Designing a minibinder for a putative neutral zinc metallopeptidase

The target, from Anaerococcus tetradius: MQLLQRWRSDFTLAYVLAHEVGHHVQNQLGIIKQTSELRKKLSVTDYNRVSVAKELQADYFAGLFAYYLKEKGYLEAGDIEEAMNVASTIGDDRIQEMARRNVYVDSFTHGSSEQIKEAFELGFKYHDINHSMKFFDDL

The starting binder, 64 residues long: RRLRRALKIAAIALKDVLQDIKRRLEEEEDDADDEDERERARRFRRALEEVIEDLERIIRALEQ

Backbone model:
């Protein structure tokens, strides 16, 4: 009971950790190496698209972890909605808006707020490896 | 202080989830009829084993 209350009250921290664990999974799968090798071959603009795909896959893994956390009783339905809201606050479009800059899609390195929310939702929905690779399909 | 405890609780919950996913992947690996499917499950299971080990190190560091 105490663990569940703390998890809910610190959900922003939990999301950040789940996202970073997603990057750790990517590292172990060789995805980090593959994407960093592309930096040598691609323009800044094209590499930014690879960076967005990599980050959205980490958000997918965060949603995948949220599914299993809910199944194990660590999360309630309202916590999933809050997670999607947190995910939407860290998009590149929001960061550029808060800095009073024009929004430039070609400079995105994490994805828009809507892209991040969608990636999380797909991870929660499918919670598998096969769908996690979709973010690289358009590259 | 309060941040460290919250992070520890989150790390423990995530480790529990990863162990559960790992067990399910072990079953998928054993039951796979397709070599591509088996290899995919094996790669993910091995990745999770490494992530679990790193989470254990993080949890121990947060206890100090």
């Amino acid at each position: 009971m105490q663990l569940l209350q703390r998890w809910r009250s610190d959900f922003t921290l939990a999301y950040v950790l789940a996202h970073e664990v997603g990057h750790h999974v990517q590292n172990q799968l060789g995805i980090i190496k593959q994407t960093s090798e592309l930096r040598k071959k691609l323009s800044v603009t094209d590499y930014n698209r690879v960076s967005v795909a990599k980050e959205l896959q980490a958000d997918y893994f965060a949603g995948l972890f949220a599914y299993y956390l809910k199944e194990k009783g660590y999360l309630e339905a309202g916590d999933i909605e809050e997670a999607m809201n947190v995910a939407s606050t860290i998009g590149d479009d929001r960061i550029q808006e808060m800095a009073r800059r024009n929004v430039y899609v070609d400079s995105f390195t994490h994805g828009s707020s809507e892209q991040i929310k969608e990636a999380f939702e797909l991870g929660f929905k499918y919670h598998d490896i096969n769908h996690s690779m979709k973010f690289f399909d358009d590259l | 202080r309060r941040l460290r405890r919250a992070l520890k609780i989150a790390a423990i919950a995530l480790k529990d989830v990863l162990q559960d996913i790992k067990r399910r992947l072990e079953e998928e690996e054993d039951d796979a009829d397709d070599e591509d499917e088996r290899e995919r499950a094996r790669r993910f299971r091995r990745a999770l084993e490494e992530v679990i080990e790193d989470l254990e190190r993080i949890i121990r560091a947060l206890e100090q």

Two binder helices lie across a mostly helical site. The first meets a largely nonpolar stretch including target Trp7, Leu17, Phe65 and Tyr68. The second runs past target His24, Val25, Gln28, Leu29, Ile129 and Asn130. All structures and effects on binding here are computed, not measured. Each trial changes the current lead, initially the starting binder.

1. Problem: What do Ala10Thr in the first helix and Phe44Asn in the second do? Solution: Predicted binding is much stronger, and both are carried forward. Thr10 keeps alanine's contact with target Trp7 and adds Ala14 and Leu17. Asn44 gives up target Val25 and Phe61, keeps Ile129 and hydrogen-bonds to Asn130, while binder Leu48 gains Ile129. Fuller packing and the polar pairing may both contribute.

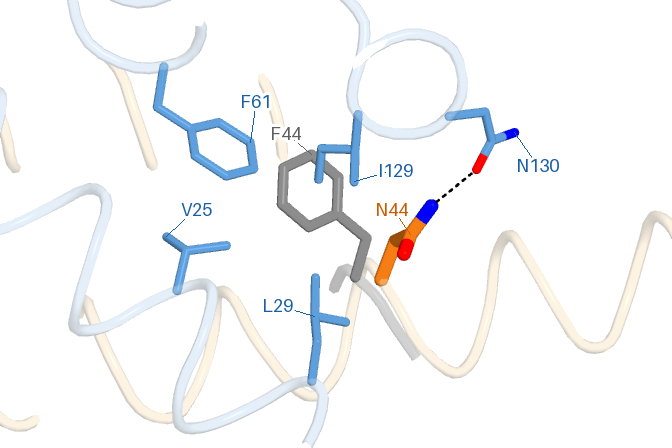
Phe44Asn with target Val25, Phe61, Ile129 and Asn130; close-ups show old side chains gray, new ones orange and target residues blue. The close-ups each come from a single predicted structure, whose polar contacts are dashed; the discussion ignores those that don't recur across predictions.

2. Problem: How do Glu50Ser and Val51Ser, neighbors in the second helix, fare? Solution: They are predicted to impair binding and are dropped. Ser50 adds a hydrogen bond to target Gln28, but Ser51 only grazes His24 and Val25, where valine nestles. The lost nonpolar packing probably outweighs the new bond.

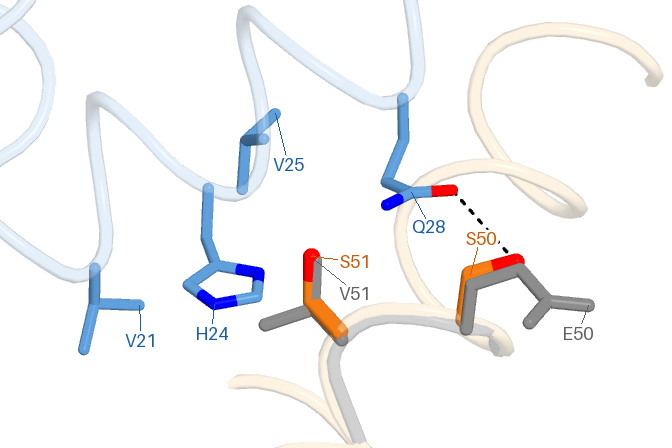
Val51Ser and Glu50Ser beside target His24, Val25 and Gln28.

3. Problem: What follows from Leu14Phe and Arg43Lys, one in each helix? Solution: Predicted affinity is lower, so the lead stays. Phe14 retains target Leu17 and Ala18 but trades Phe65 for Leu69. Lys43, like arginine, merely brushes target Leu29, so the ring's altered fit is the likelier cause.

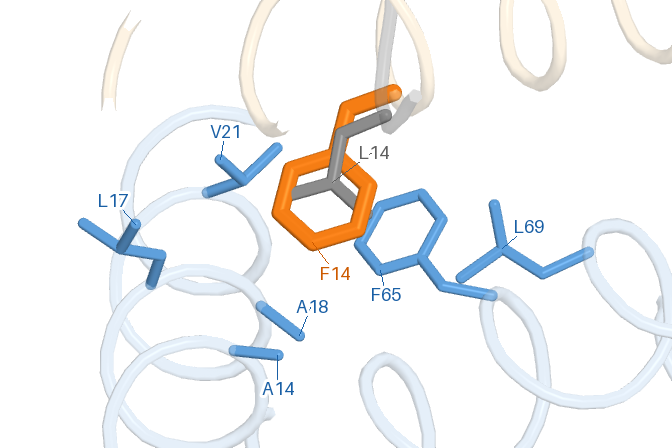
Leu14Phe among target Leu17, Ala18, Phe65 and Leu69.

4. Problem: How do Ala13Phe in the first helix and Glu50Asp in the second compare with the lead? Solution: The pair is inferior by the score and is set aside. Phe13 adds target Leu4 and Trp7 to alanine's Tyr74 contact, and Asp50 still meets Gln28. These contacts do not explain the result.

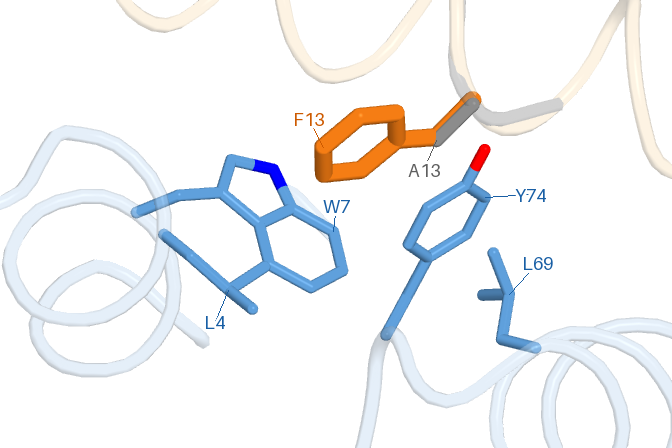
Ala13Phe with target Leu4, Trp7 and Tyr74.

5. Problem: What happens with Leu14Val and Ile21Ser, both in the first helix? Solution: A large predicted loss rules them out. In the lead, binder Leu14 rests on target Leu17, Ala18 and Phe65, and binder Ile21 on Phe65 and Tyr68. The variant cannot be placed reliably, perhaps because shortening both side chains strips away too much hydrophobic surface.

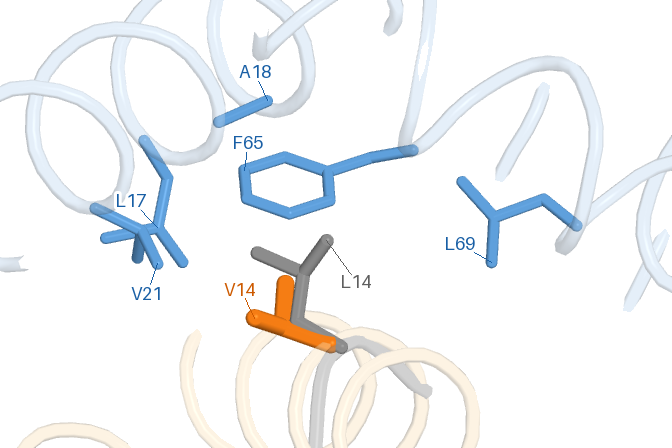
Leu14Val, laid onto the earlier design's pose, near target Leu17, Ala18 and Phe65.

6. Problem: What is the effect of Arg40Lys and Asn44Glu in the second helix? Solution: Predicted binding is far weaker, and neither is kept. Lys40 hydrogen-bonds to target Asn130, which arginine only skims. Glu44 loses that bond and lies against target Leu29 and Ile129, while binder Leu48 leaves Ile129. A longer, charged side chain may sit poorly among these nonpolar neighbors.

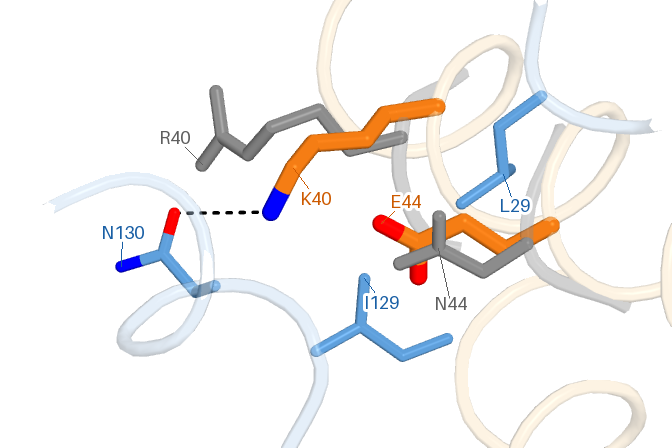
Asn44Glu and Arg40Lys beside target Leu29, Ile129 and Asn130.

7. Problem: Where do Val17Leu and Leu48Asn, one per helix, take the design? Solution: Predicted affinity is much lower, leaving the lead unchanged. Binder Val17 ordinarily touches target Phe65, Tyr68 and Leu69, and binder Leu48 covers Val25 and Ile129. With no dependable pose for the variant, crowding at 17 and polarity at 48 are both plausible causes.

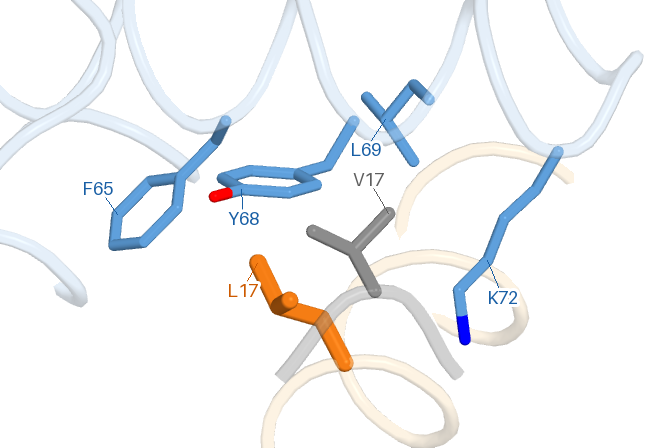
Val17Leu near target Phe65, Tyr68 and Leu69.

8. Problem: What if Leu14Val is paired with Leu48Tyr? Solution: The combination is predicted to impair binding severely and is discarded. Again the binder's placement is uncertain. Valine may fall short of target Leu17, Ala18 and Phe65, or tyrosine may be too bulky against Val25 and Ile129.

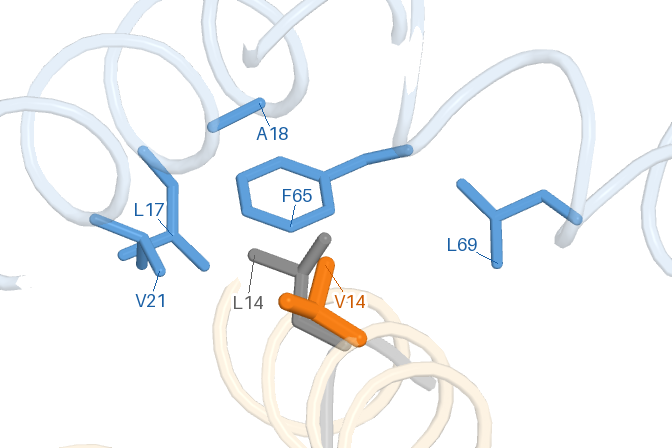
Leu14Val near target Leu17, Ala18 and Phe65.

9. Problem: How does Leu14Phe do alongside Asp54His in the second helix? Solution: The variant is far inferior by the score, so the lead stands. Phe14 reaches target Val21 and Leu69 but again loses Phe65, and binder Thr10 slips off target Ala14. His54 has no lasting contact, forfeiting aspartate's hydrogen bond to target His24. Either change could be responsible.

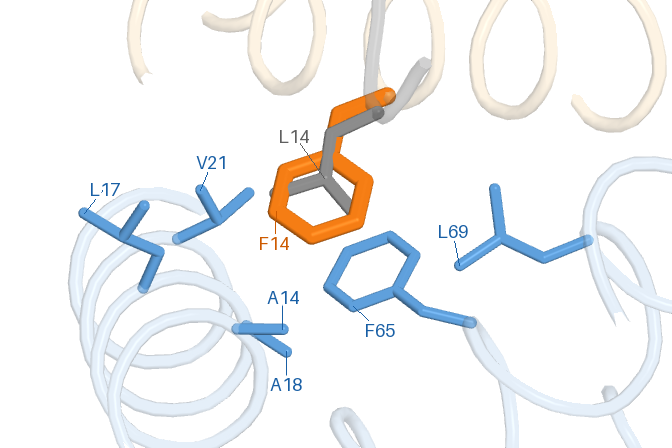
Leu14Phe among target Ala14, Leu17, Val21, Phe65 and Leu69.

10. Problem: What comes of Glu28Lys in the first helix and Asn44Arg in the second? Solution: They bring a large predicted loss and are dropped. Binder position 28 has no steady target contact either way. Arg44 preserves the contact with target Ile129 and the bond to Asn130, yet binder Leu48 loses Ile129, as with glutamate. This suggests that compactness at 44 matters beyond hydrogen bonding.

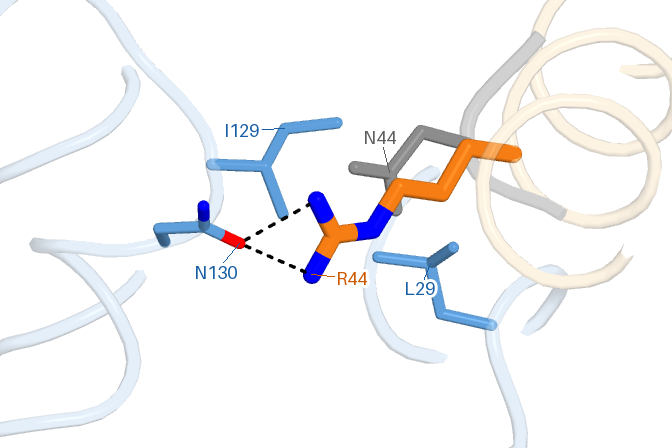
Asn44Arg with target Leu29, Ile129 and Asn130.

11. Problem: How do Val17Ala and Arg43His, one in each helix, affect the design? Solution: They are predicted to improve binding, and both join the lead. Ala17 keeps only target Leu69, but binder Asp20 gains Tyr68, Ile21 gains Leu64, and Arg24 switches from packing to hydrogen bonding with Tyr68. Alanine may let the helix settle, although binder Asp16 loses its salt bridge to target Lys72. His43 packs against target Leu29 and bonds to its backbone, where arginine hardly makes contact. The credit cannot be divided.

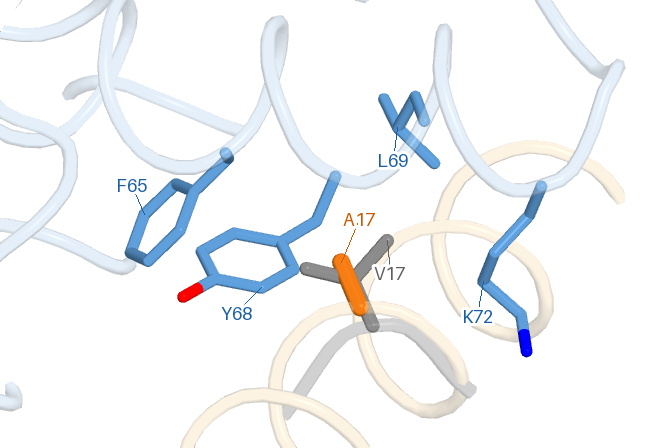
Val17Ala near target Phe65, Tyr68, Leu69 and Lys72.

12. Problem: What do Arg1Ser at the binder's tip and Ala13Leu in the first helix do? Solution: Predicted affinity is higher, and both are retained. Leu13 adds target Trp7 and Leu69 to Tyr74, and binder Asp16 regains its salt bridge with target Lys72. Flexible leucine may fit here better than a rigid ring. Position 1 has no steady contact before or after, but binder Arg2 is no longer close to the similarly charged target Arg6, which could also help.

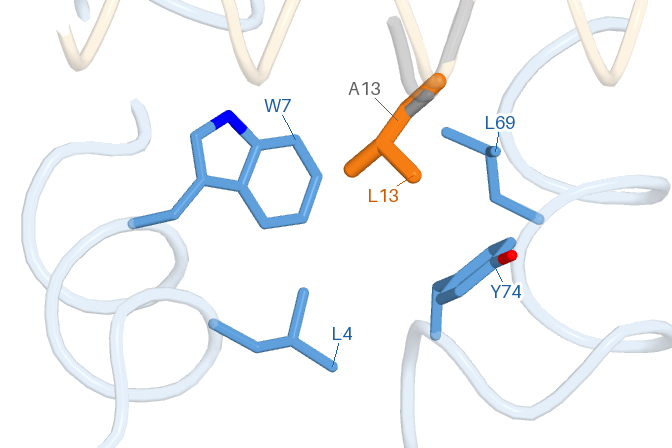
Ala13Leu with target Trp7, Leu69 and Tyr74.

13. Problem: What results from Arg5His and Asp20Ala in the first helix? Solution: Predicted binding is essentially unchanged, and the current lead remains. His5 gives up target Leu3 but escapes arginine's likely repulsion from Arg6. Ala20 keeps target Tyr68 and loses the Lys72 salt bridge, while binder Ala17 gains Phe65. These effects may cancel, or each may be small.

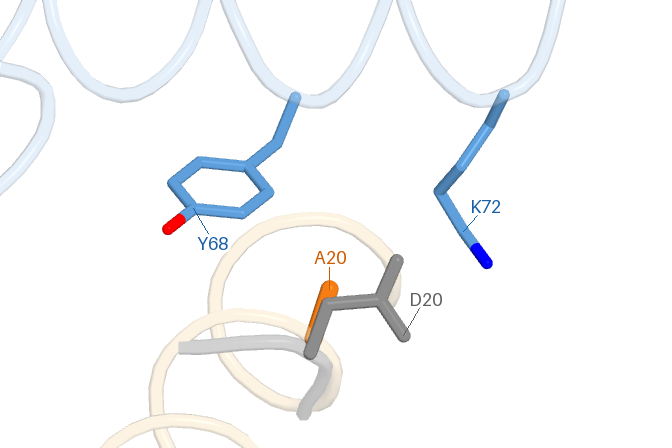
Asp20Ala beside target Tyr68 and Lys72.

14. Problem: How do Glu50Asn and Val51Ile fare in the second helix? Solution: Predicted binding is much weaker, so neither is adopted. Asn50 adds a hydrogen bond to target Gln28, and Ile51 meets His24, Val25 and Gln28 just as valine does. However, binder His43 loses its bond to target Leu29, and binder Ile9 leaves target Leu3. The extra bulk may shift the binder, though losing glutamate could also matter.

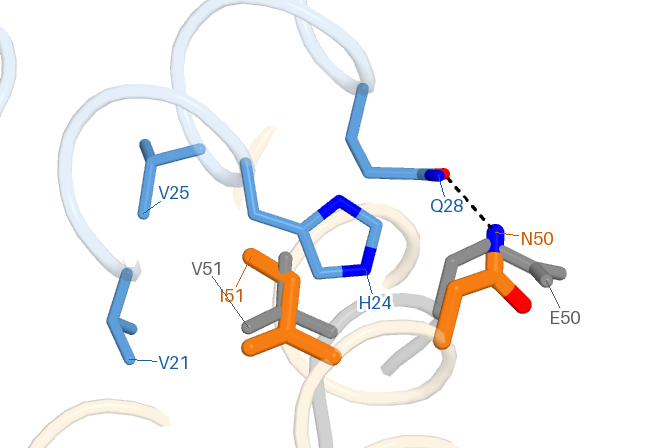
Val51Ile and Glu50Asn beside target His24, Val25 and Gln28.

15. Problem: What is the effect of Leu14His and Arg24Leu in the first helix? Solution: The result is a large predicted loss, and the lead holds. His14 keeps target Ala18, Val21 and Phe65 but loses Leu17, and its polar ring probably suits this hydrophobic patch poorly. Leu24 touches target Tyr68 without arginine's hydrogen bond. Binder Leu3 and Leu7 also leave target Leu13, the latter moving to Leu17.

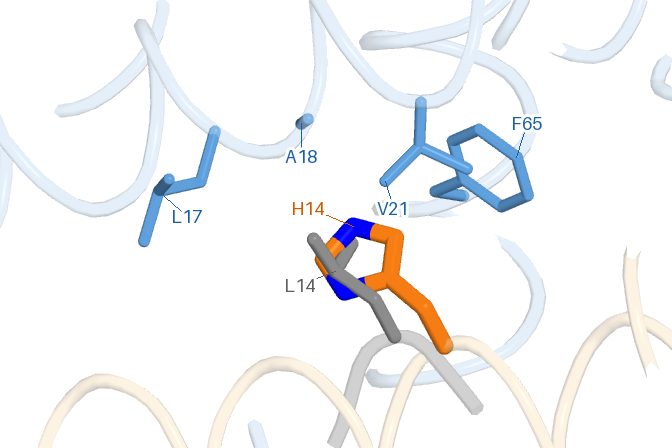
Leu14His among target Leu17, Ala18, Val21 and Phe65.

16. Problem: What follows from Arg5Asp and Ala17Arg, also in the first helix? Solution: Predicted affinity is far lower, and both are rejected. No trustworthy pose emerges. Aspartate could in principle complement target Arg6, so the likelier trouble is a long, charged arginine where alanine tucks against target Leu69.

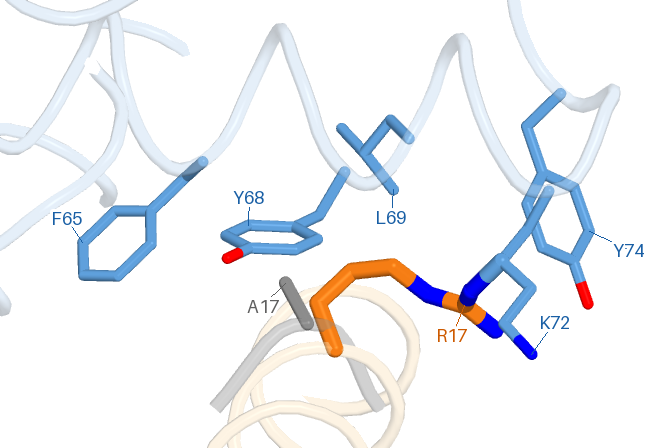
Ala17Arg near target Phe65, Tyr68, Leu69 and Lys72.

The best design comes from trial 12 and carries Arg1Ser, Ala10Thr, Ala13Leu, Val17Ala, Arg43His and Phe44Asn. Its modelled interface is confident, and its predicted binding is much stronger than the starting binder's.

Its sequence: SRLRRALKITAILLKDALQDIKRRLEEEEDDADDEDERERARHNRRALEEVIEDLERIIRALEQ

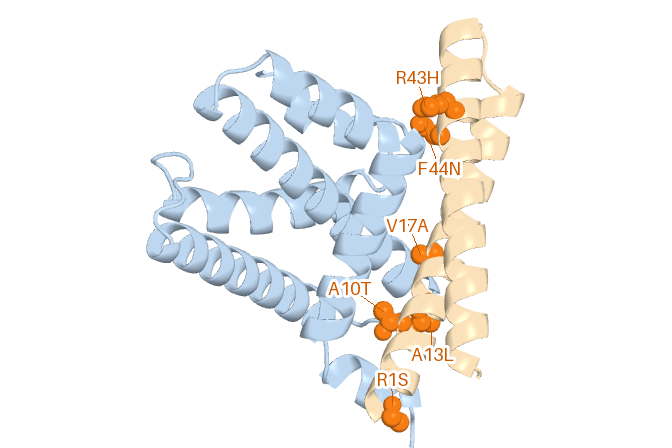
The final complex, with the target pale blue, the binder pale orange and side chains that differ from the start as orange spheres.

Although the changes all come in pairs, the predictions favor a consistent pattern. The first helix supplies hydrophobic packing: Leu14 against target Leu17, Ala18, Val21 and Phe65; Leu13 against Trp7, Leu69 and Tyr74; and Ile21 against Leu64, Phe65 and Tyr68. Binder position 17 favors a small side chain, and Thr10 both packs and hydrogen-bonds to target Trp7. Binder Asp16 and Arg24 offer polar partners for target Lys72 and Tyr68, while Asp20's salt bridge appears dispensable.

On the second helix, the predictions favor His43 at target Leu29, compact Asn44 at Asn130, Leu48 over Val25 and Ile129, and Glu50 and Val51 beside Gln28. They argue against replacing binder Leu14, enlarging position 17, putting long charged side chains at 44, or resizing Val51. An added hydrogen bond alone seems a poor trade for disturbing this packing.